Antibody Fv variants against the KRAB domain of zinc finger protein 92 homolog

The target is the KRAB domain of human zinc finger protein 92 homolog: VSFEDVSVYFTKTEWKLLDLRQKVLYKRVMLENYSHLVSLGFSFSKPHLISQLERGEGPWVADIPRTWATAG

The starting Fv is: VH: QVQLVESGGGVVRPGRSLRLSCAASGFTLSPSQMNWVRQAPGKGLEWVAYISFFSYDTYYRDSVKGRFTISRDDSKNTLYLQMNSLRTEDTAVYYCARDHLFNPSPGGNDDDGNVWGLGTTVTVSS VL: DIVMTQSPLSLSVTPGEPASISCRSSQSLLSSDDIILLDWYLQKPGHSPQLLIYLNLLRESGVPDRFSGSGSGTEYTLKISRVEAEDVGVYYCMQSYRYPYTFGQGTKLEIK

All structures here are modeled, so every effect on binding is a prediction and not a measurement.

The first step, L:L58R, gives a predicted loss. (H: and L: mark the heavy and light chains, target residues have no prefix, and each chain is numbered sequentially.) In the starting design, L:Leu58 of CDR-L2 rests against Leu20 and Arg21 on a target helix. The arginine variant has no reliably modeled arrangement, so we can only infer that it gives up a hydrophobic fit and brings positive charge too near Arg21.

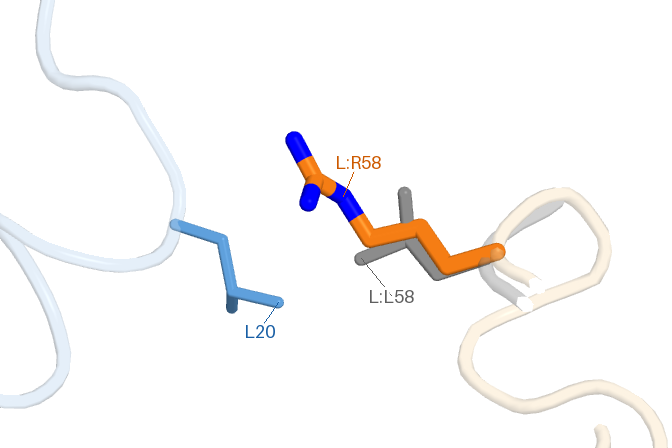
L:L58R near target Leu20, with the old binder laid onto the new pose, the old side chain in gray, the new one in orange and the target in blue. Here and below, any dashes link polar atoms that lie close in one sampled model; the text counts only contacts that most of the models share.

With L:L58V, predicted binding is also reduced. Valine keeps the position hydrophobic, but it is shorter and branches nearer the backbone, so it may not reach Leu20 and Arg21 as leucine does. The pose is again too uncertain to check this.

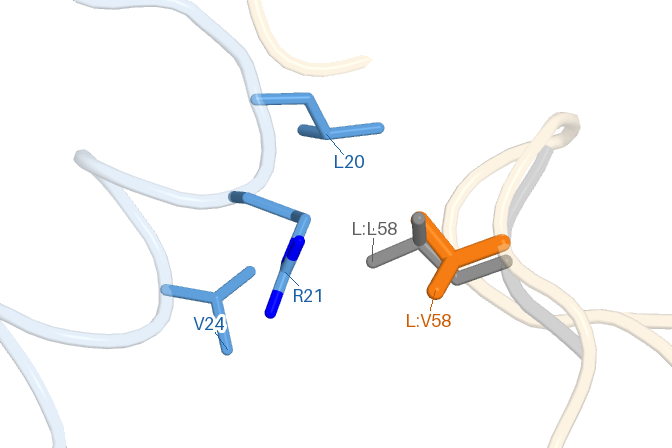
L:L58V with target Leu20, Arg21 and Val24.

Next, H:F102N leaves predicted binding about unchanged. The CDR-H3 phenylalanine lies against Lys27 and Leu31, whereas asparagine sits against Glu54 and hydrogen bonds to its backbone. Nearby, H:Asp57 switches its salt bridge from Lys46 to Arg55, and H:Tyr59 also bonds to Arg55. New polar contacts may offset the lost packing, and the parent sequence keeps phenylalanine.

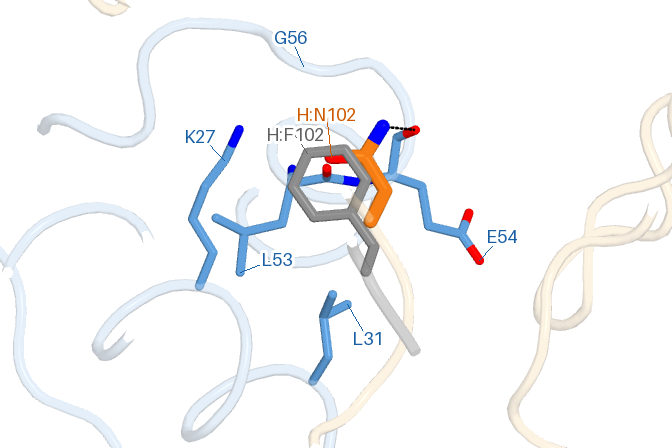
H:F102N with target Lys27, Leu31, Leu53, Glu54 and Gly56.

The L:L58D variant is expected to be a weaker binder. Aspartate could in principle pair with Arg21, but it offers Leu20 little nonpolar surface, and no dependable pose emerges. Since both charges and a smaller hydrophobe all fall short, leucine's size and nonpolar character probably matter together.

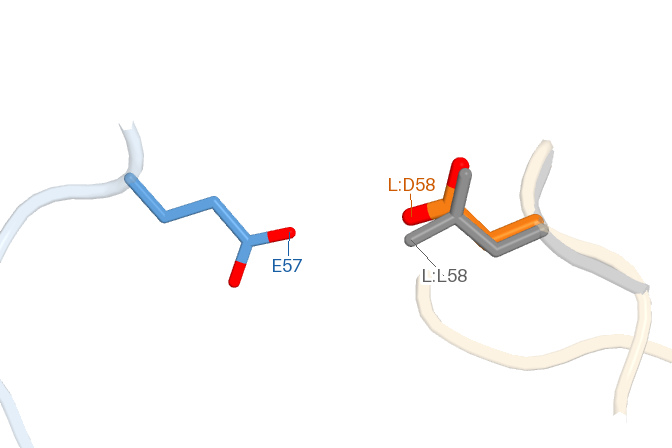
L:L58D with target Glu57, the old binder superimposed on the new pose.

In CDR-L1, L:S32F makes no real difference to predicted binding. L:Ser32 lies against Trp60 in a target loop, a plausible partner for an aromatic ring. The model cannot place the variant with confidence, however, so there is no good evidence that the rings meet, and serine stays.

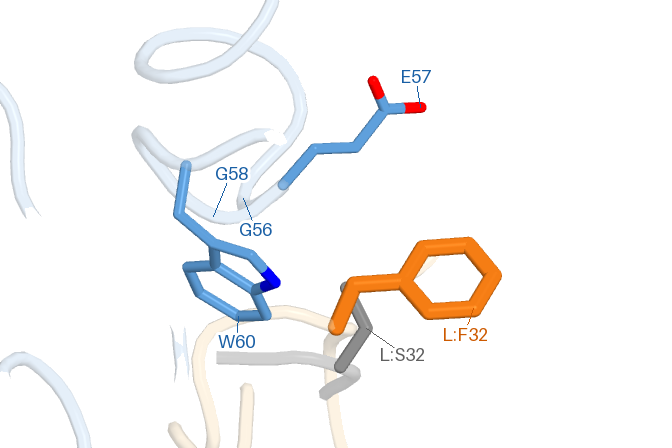
L:S32F beside target Gly56, Glu57, Gly58 and Trp60.

L:S32W is likewise neutral in the prediction. Tryptophan spreads over Gln52, Leu53, Gly56, Glu57 and Trp60 and hydrogen bonds to the target backbone there. Other contacts shift both ways, including loss of the bond from H:Ser55 to Lys46. The contacts do not clearly explain why the larger footprint earns nothing, and the edit is not kept.

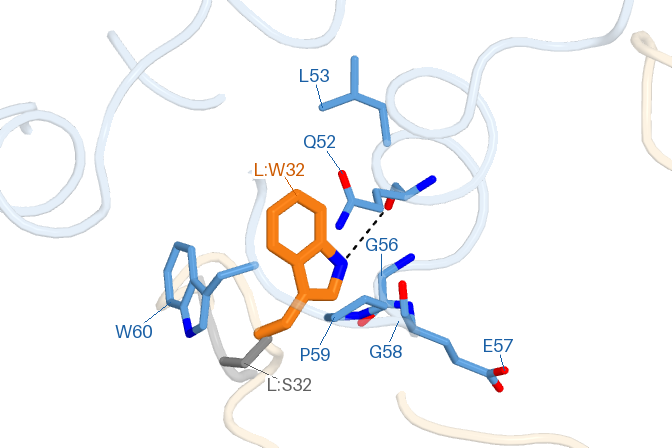
L:S32W with target Gln52, Leu53 and the loop from Gly56 to Trp60.

After H:F53K, the Fv is about as likely to bind as before, by the model. This CDR-H2 phenylalanine only grazes Ser35 and Glu54, so there may be little to lose. The lysine variant's pose is too doubtful to support a salt bridge with Glu54, and the parent sequence is still the starting one.

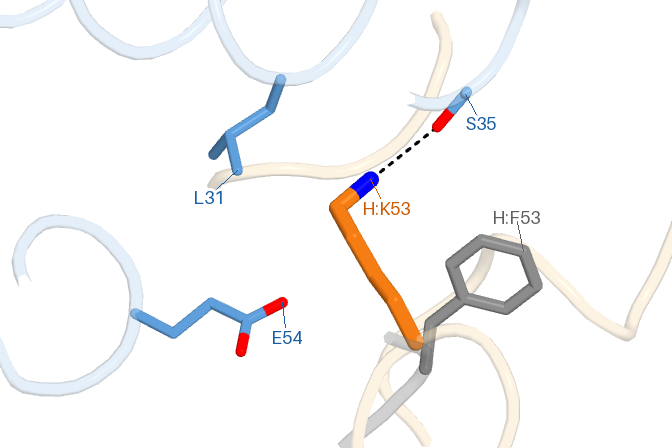
H:F53K with target Leu31, Ser35 and Glu54.

The next step, H:Q33Y, brings a large predicted gain. Glutamine at this CDR-H1 position hardly reaches Glu54, while tyrosine lies against it and forms a hydrogen bond. A rigid ring tipped with a hydroxyl seems well suited to spanning the gap to this acidic helix residue. CDR-H3 also engages further, with the H:His100 backbone bonding to Arg28 and H:Phe102 meeting Leu53 and Glu54, although H:Phe54 and L:Asp33 give up some packing. This variant becomes the parent sequence.

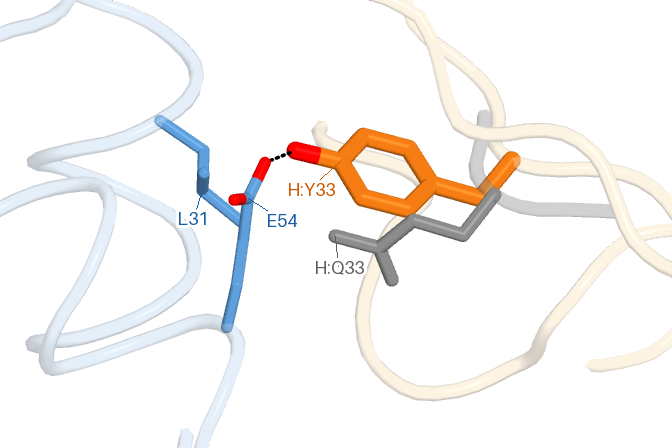
H:Q33Y with target Leu31 and Glu54.

On that background, L:S32N leaves predicted binding essentially where it was. L:Ser32 now hydrogen bonds to the backbone of Gly56 and Gly58, whereas asparagine bonds to Gly56 through its own main chain. Such a bond needs no particular side chain, which fits the tolerance seen here so far. Serine is retained.

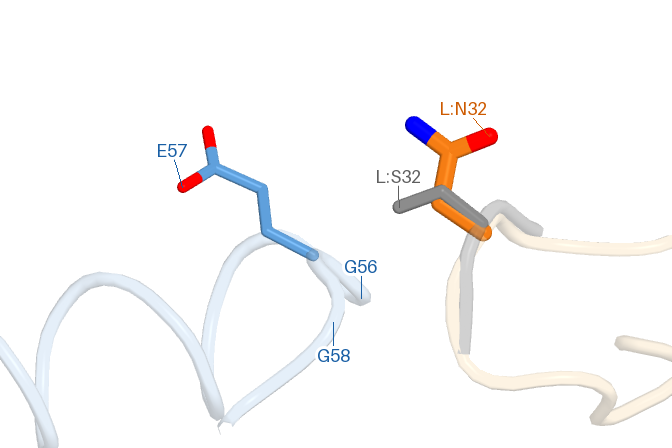
L:S32N with target Gly56, Glu57 and Gly58.

With H:F54Y + L:L37Y, predicted binding is improved. L:Leu37 in CDR-L1 has no consistent contact with the target, but tyrosine reaches Gly56 and hydrogen bonds to Lys27. Nearby, L:Ser31 takes over bonding to the Gly56 backbone from L:Ser32 and L:Asp33. In CDR-H2, H:Tyr54 keeps the phenylalanine's contacts with Tyr34 and Ser35 but loses Leu31 and Ile50. The light-chain contacts offer a tempting explanation, yet neither edit is tested alone, so the gain belongs to the pair. Both enter the parent sequence.

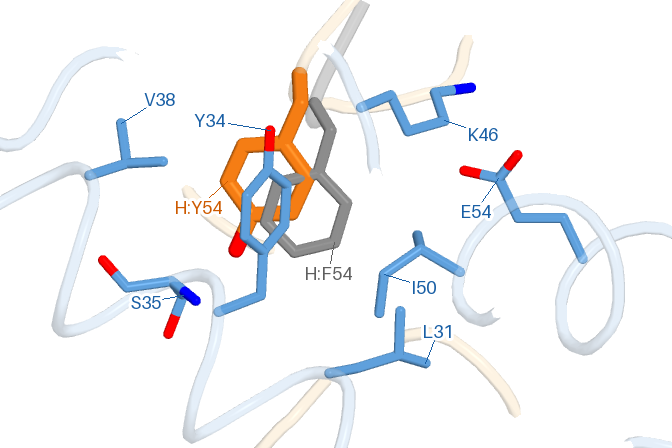
H:F54Y among target residues including Leu31, Tyr34, Ser35, Val38 and Ile50.

H:N103E + L:S32K makes the Fv less likely to bind, by the model. H:Asn103 in CDR-H3 has no stable partner, and glutamate only brushes Arg28 and Leu31, without forming a salt bridge. Lysine gives up the serine's bond to the Gly58 backbone and merely skims the loop. Heavy-chain packing shifts, and L:Leu58 loses Arg21. Placing charges at the interface without firm partners may be costly, but the effects of the two edits cannot be separated, and neither is carried forward.

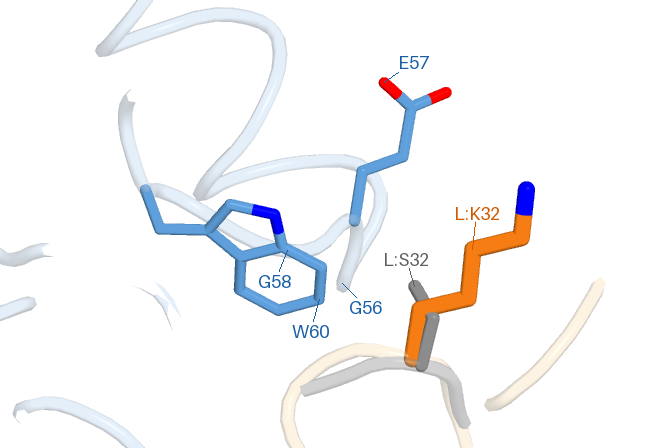
L:S32K with target Gly56, Glu57, Gly58 and Trp60.

L:S31Y results in a predicted loss. Serine at this CDR-L1 position hydrogen bonds to the Gly56 backbone, whereas tyrosine only leans on that residue. Across the interface, H:Tyr54 leaves Tyr34 and Ser35 as H:Phe53 picks up Tyr34 and Val38. The exposed loop backbone seems better served by a short polar group than by a bulky ring, and the edit is dropped.

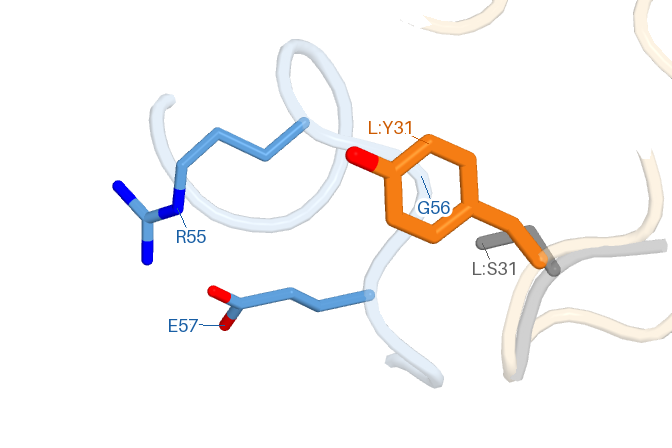
L:S31Y with target Arg55, Gly56 and Glu57.

For L:Y37R, predicted binding is about the same. Arginine loses the tyrosine's bond to Lys27 and its contact with Gly56, and it puts a positive charge beside that lysine. L:Ser31 loses its backbone bond too. These local changes look unfavorable, but heavy-chain gains may compensate: H:Phe53 meets Val38, H:Tyr54 bonds to Ser43 and H:His100 settles against Arg28. Tyrosine stays in the parent sequence, although its bond to Lys27 appears dispensable.

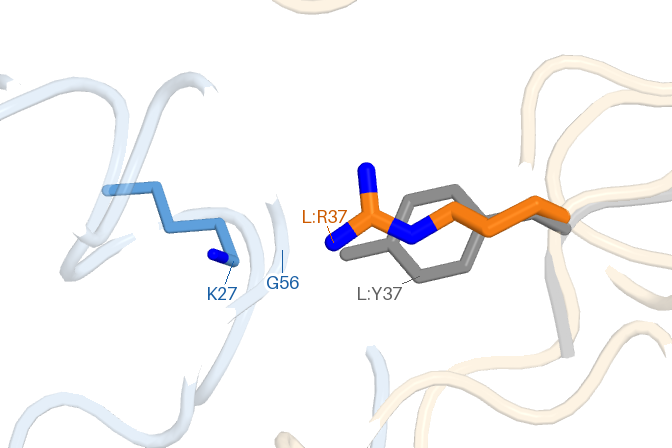
L:Y37R with target Lys27 and Gly56.

The L:S31N variant is expected to be a stronger binder. Where serine bonds to the backbone of Gly56, asparagine bonds to that of both Arg55 and Gly56 and also nestles against the glycine. L:Asp33 regains its main-chain bond to Gly56, while H:Phe53 gains Val38 and H:Tyr54 loses Ser35. The amide probably has the reach to engage the backbone where the helix turns into loop, without the bulk of tyrosine. The edit joins the parent sequence.

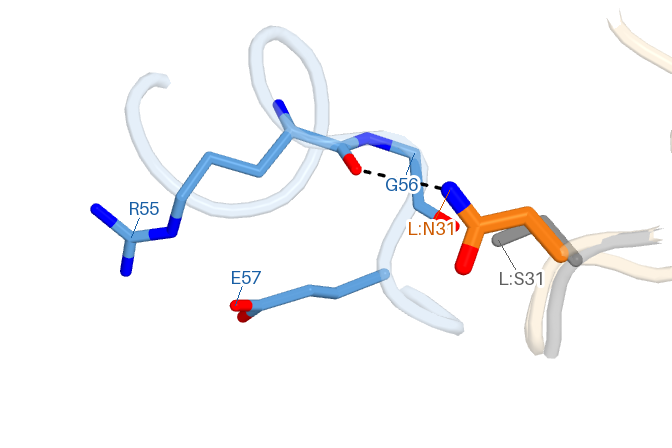
L:S31N with target Arg55, Gly56 and Glu57.

H:Y54F + L:D33H produces a large predicted loss. L:Asp33 in CDR-L1 forms a salt bridge with Lys27, lies against Trp15 and Gly56, and bonds to both through its backbone. Histidine keeps none of this and sits against Glu57 and Trp60, while L:Asn31 loses its bond to Arg55. In the heavy chain, phenylalanine trades the tyrosine's current contact with Val38 for Leu31, Tyr34, Lys46 and Ile50. Removal of the acidic anchor is a plausible cause, but the step also reverses half of an earlier favorable pair, so either edit may contribute. Neither is kept.

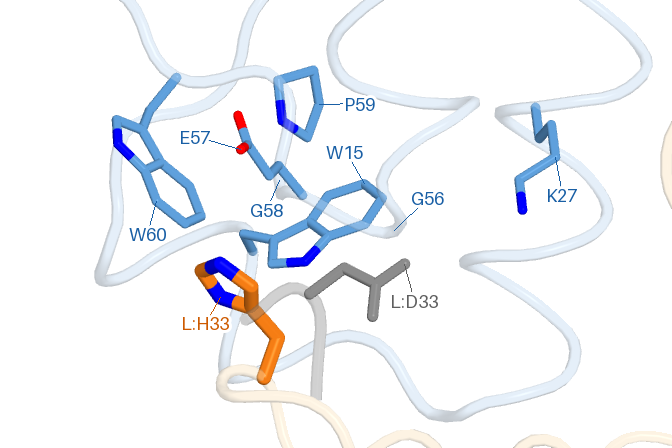
L:D33H with target Trp15, Lys27 and the loop from Gly56 to Trp60.

The best design of the series carries H:Q33Y + H:F54Y + L:S31N + L:L37Y. Its predicted binding is much improved over the start, and its interface is modeled with moderate confidence.

Its sequence is: VH: QVQLVESGGGVVRPGRSLRLSCAASGFTLSPSYMNWVRQAPGKGLEWVAYISFYSYDTYYRDSVKGRFTISRDDSKNTLYLQMNSLRTEDTAVYYCARDHLFNPSPGGNDDDGNVWGLGTTVTVSS VL: DIVMTQSPLSLSVTPGEPASISCRSSQSLLNSDDIIYLDWYLQKPGHSPQLLIYLNLLRESGVPDRFSGSGSGTEYTLKISRVEAEDVGVYYCMQSYRYPYTFGQGTKLEIK

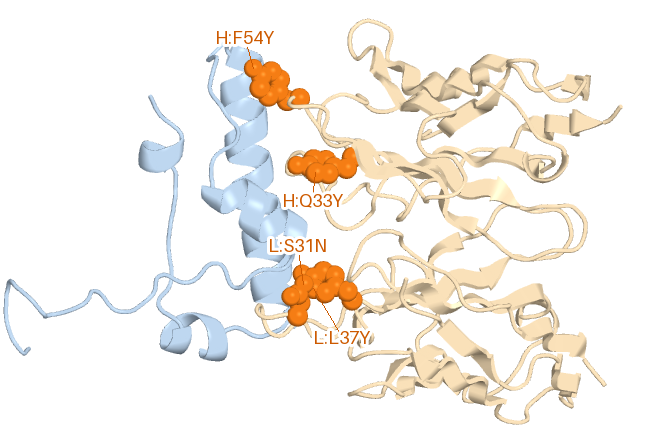
The whole final complex, with the target in pale blue, the binder in pale orange and the side chains that differ from the start as orange spheres.

Against this target, the predictions favor a binder that covers the nonpolar faces of the helices and hydrogen bonds to Glu54 and the backbone just beyond it. The clearest preferences are tyrosine at H:33, reaching Glu54, and a compact polar side chain at L:31, where asparagine does best against the Arg55 and Gly56 backbone. Leucine is favored at L:58, joining L:Ile35, L:Leu55 and L:Leu57 around Leu20. Tyrosines at H:54 and L:37 are supported as a pair, though arginine does about as well at L:37.

The modeled interface also matches target lysines with acids: L:Asp33 with Lys27, L:Asp34 with Lys16 and H:Asp57 with Lys46. CDR-H3 lays hydrophobic side chains across Val24, Leu31 and Leu53 and bonds to Arg28 through H:His100. These roles rest mainly on the modeled contacts, with little support from isolated edits.

The predictions argue against a charged or smaller residue at L:58, a bulky ring at L:31, and the combinations H:N103E + L:S32K and H:Y54F + L:D33H. Large aromatics at L:32 bring no predicted benefit, so covering more of the target loop is not enough by itself.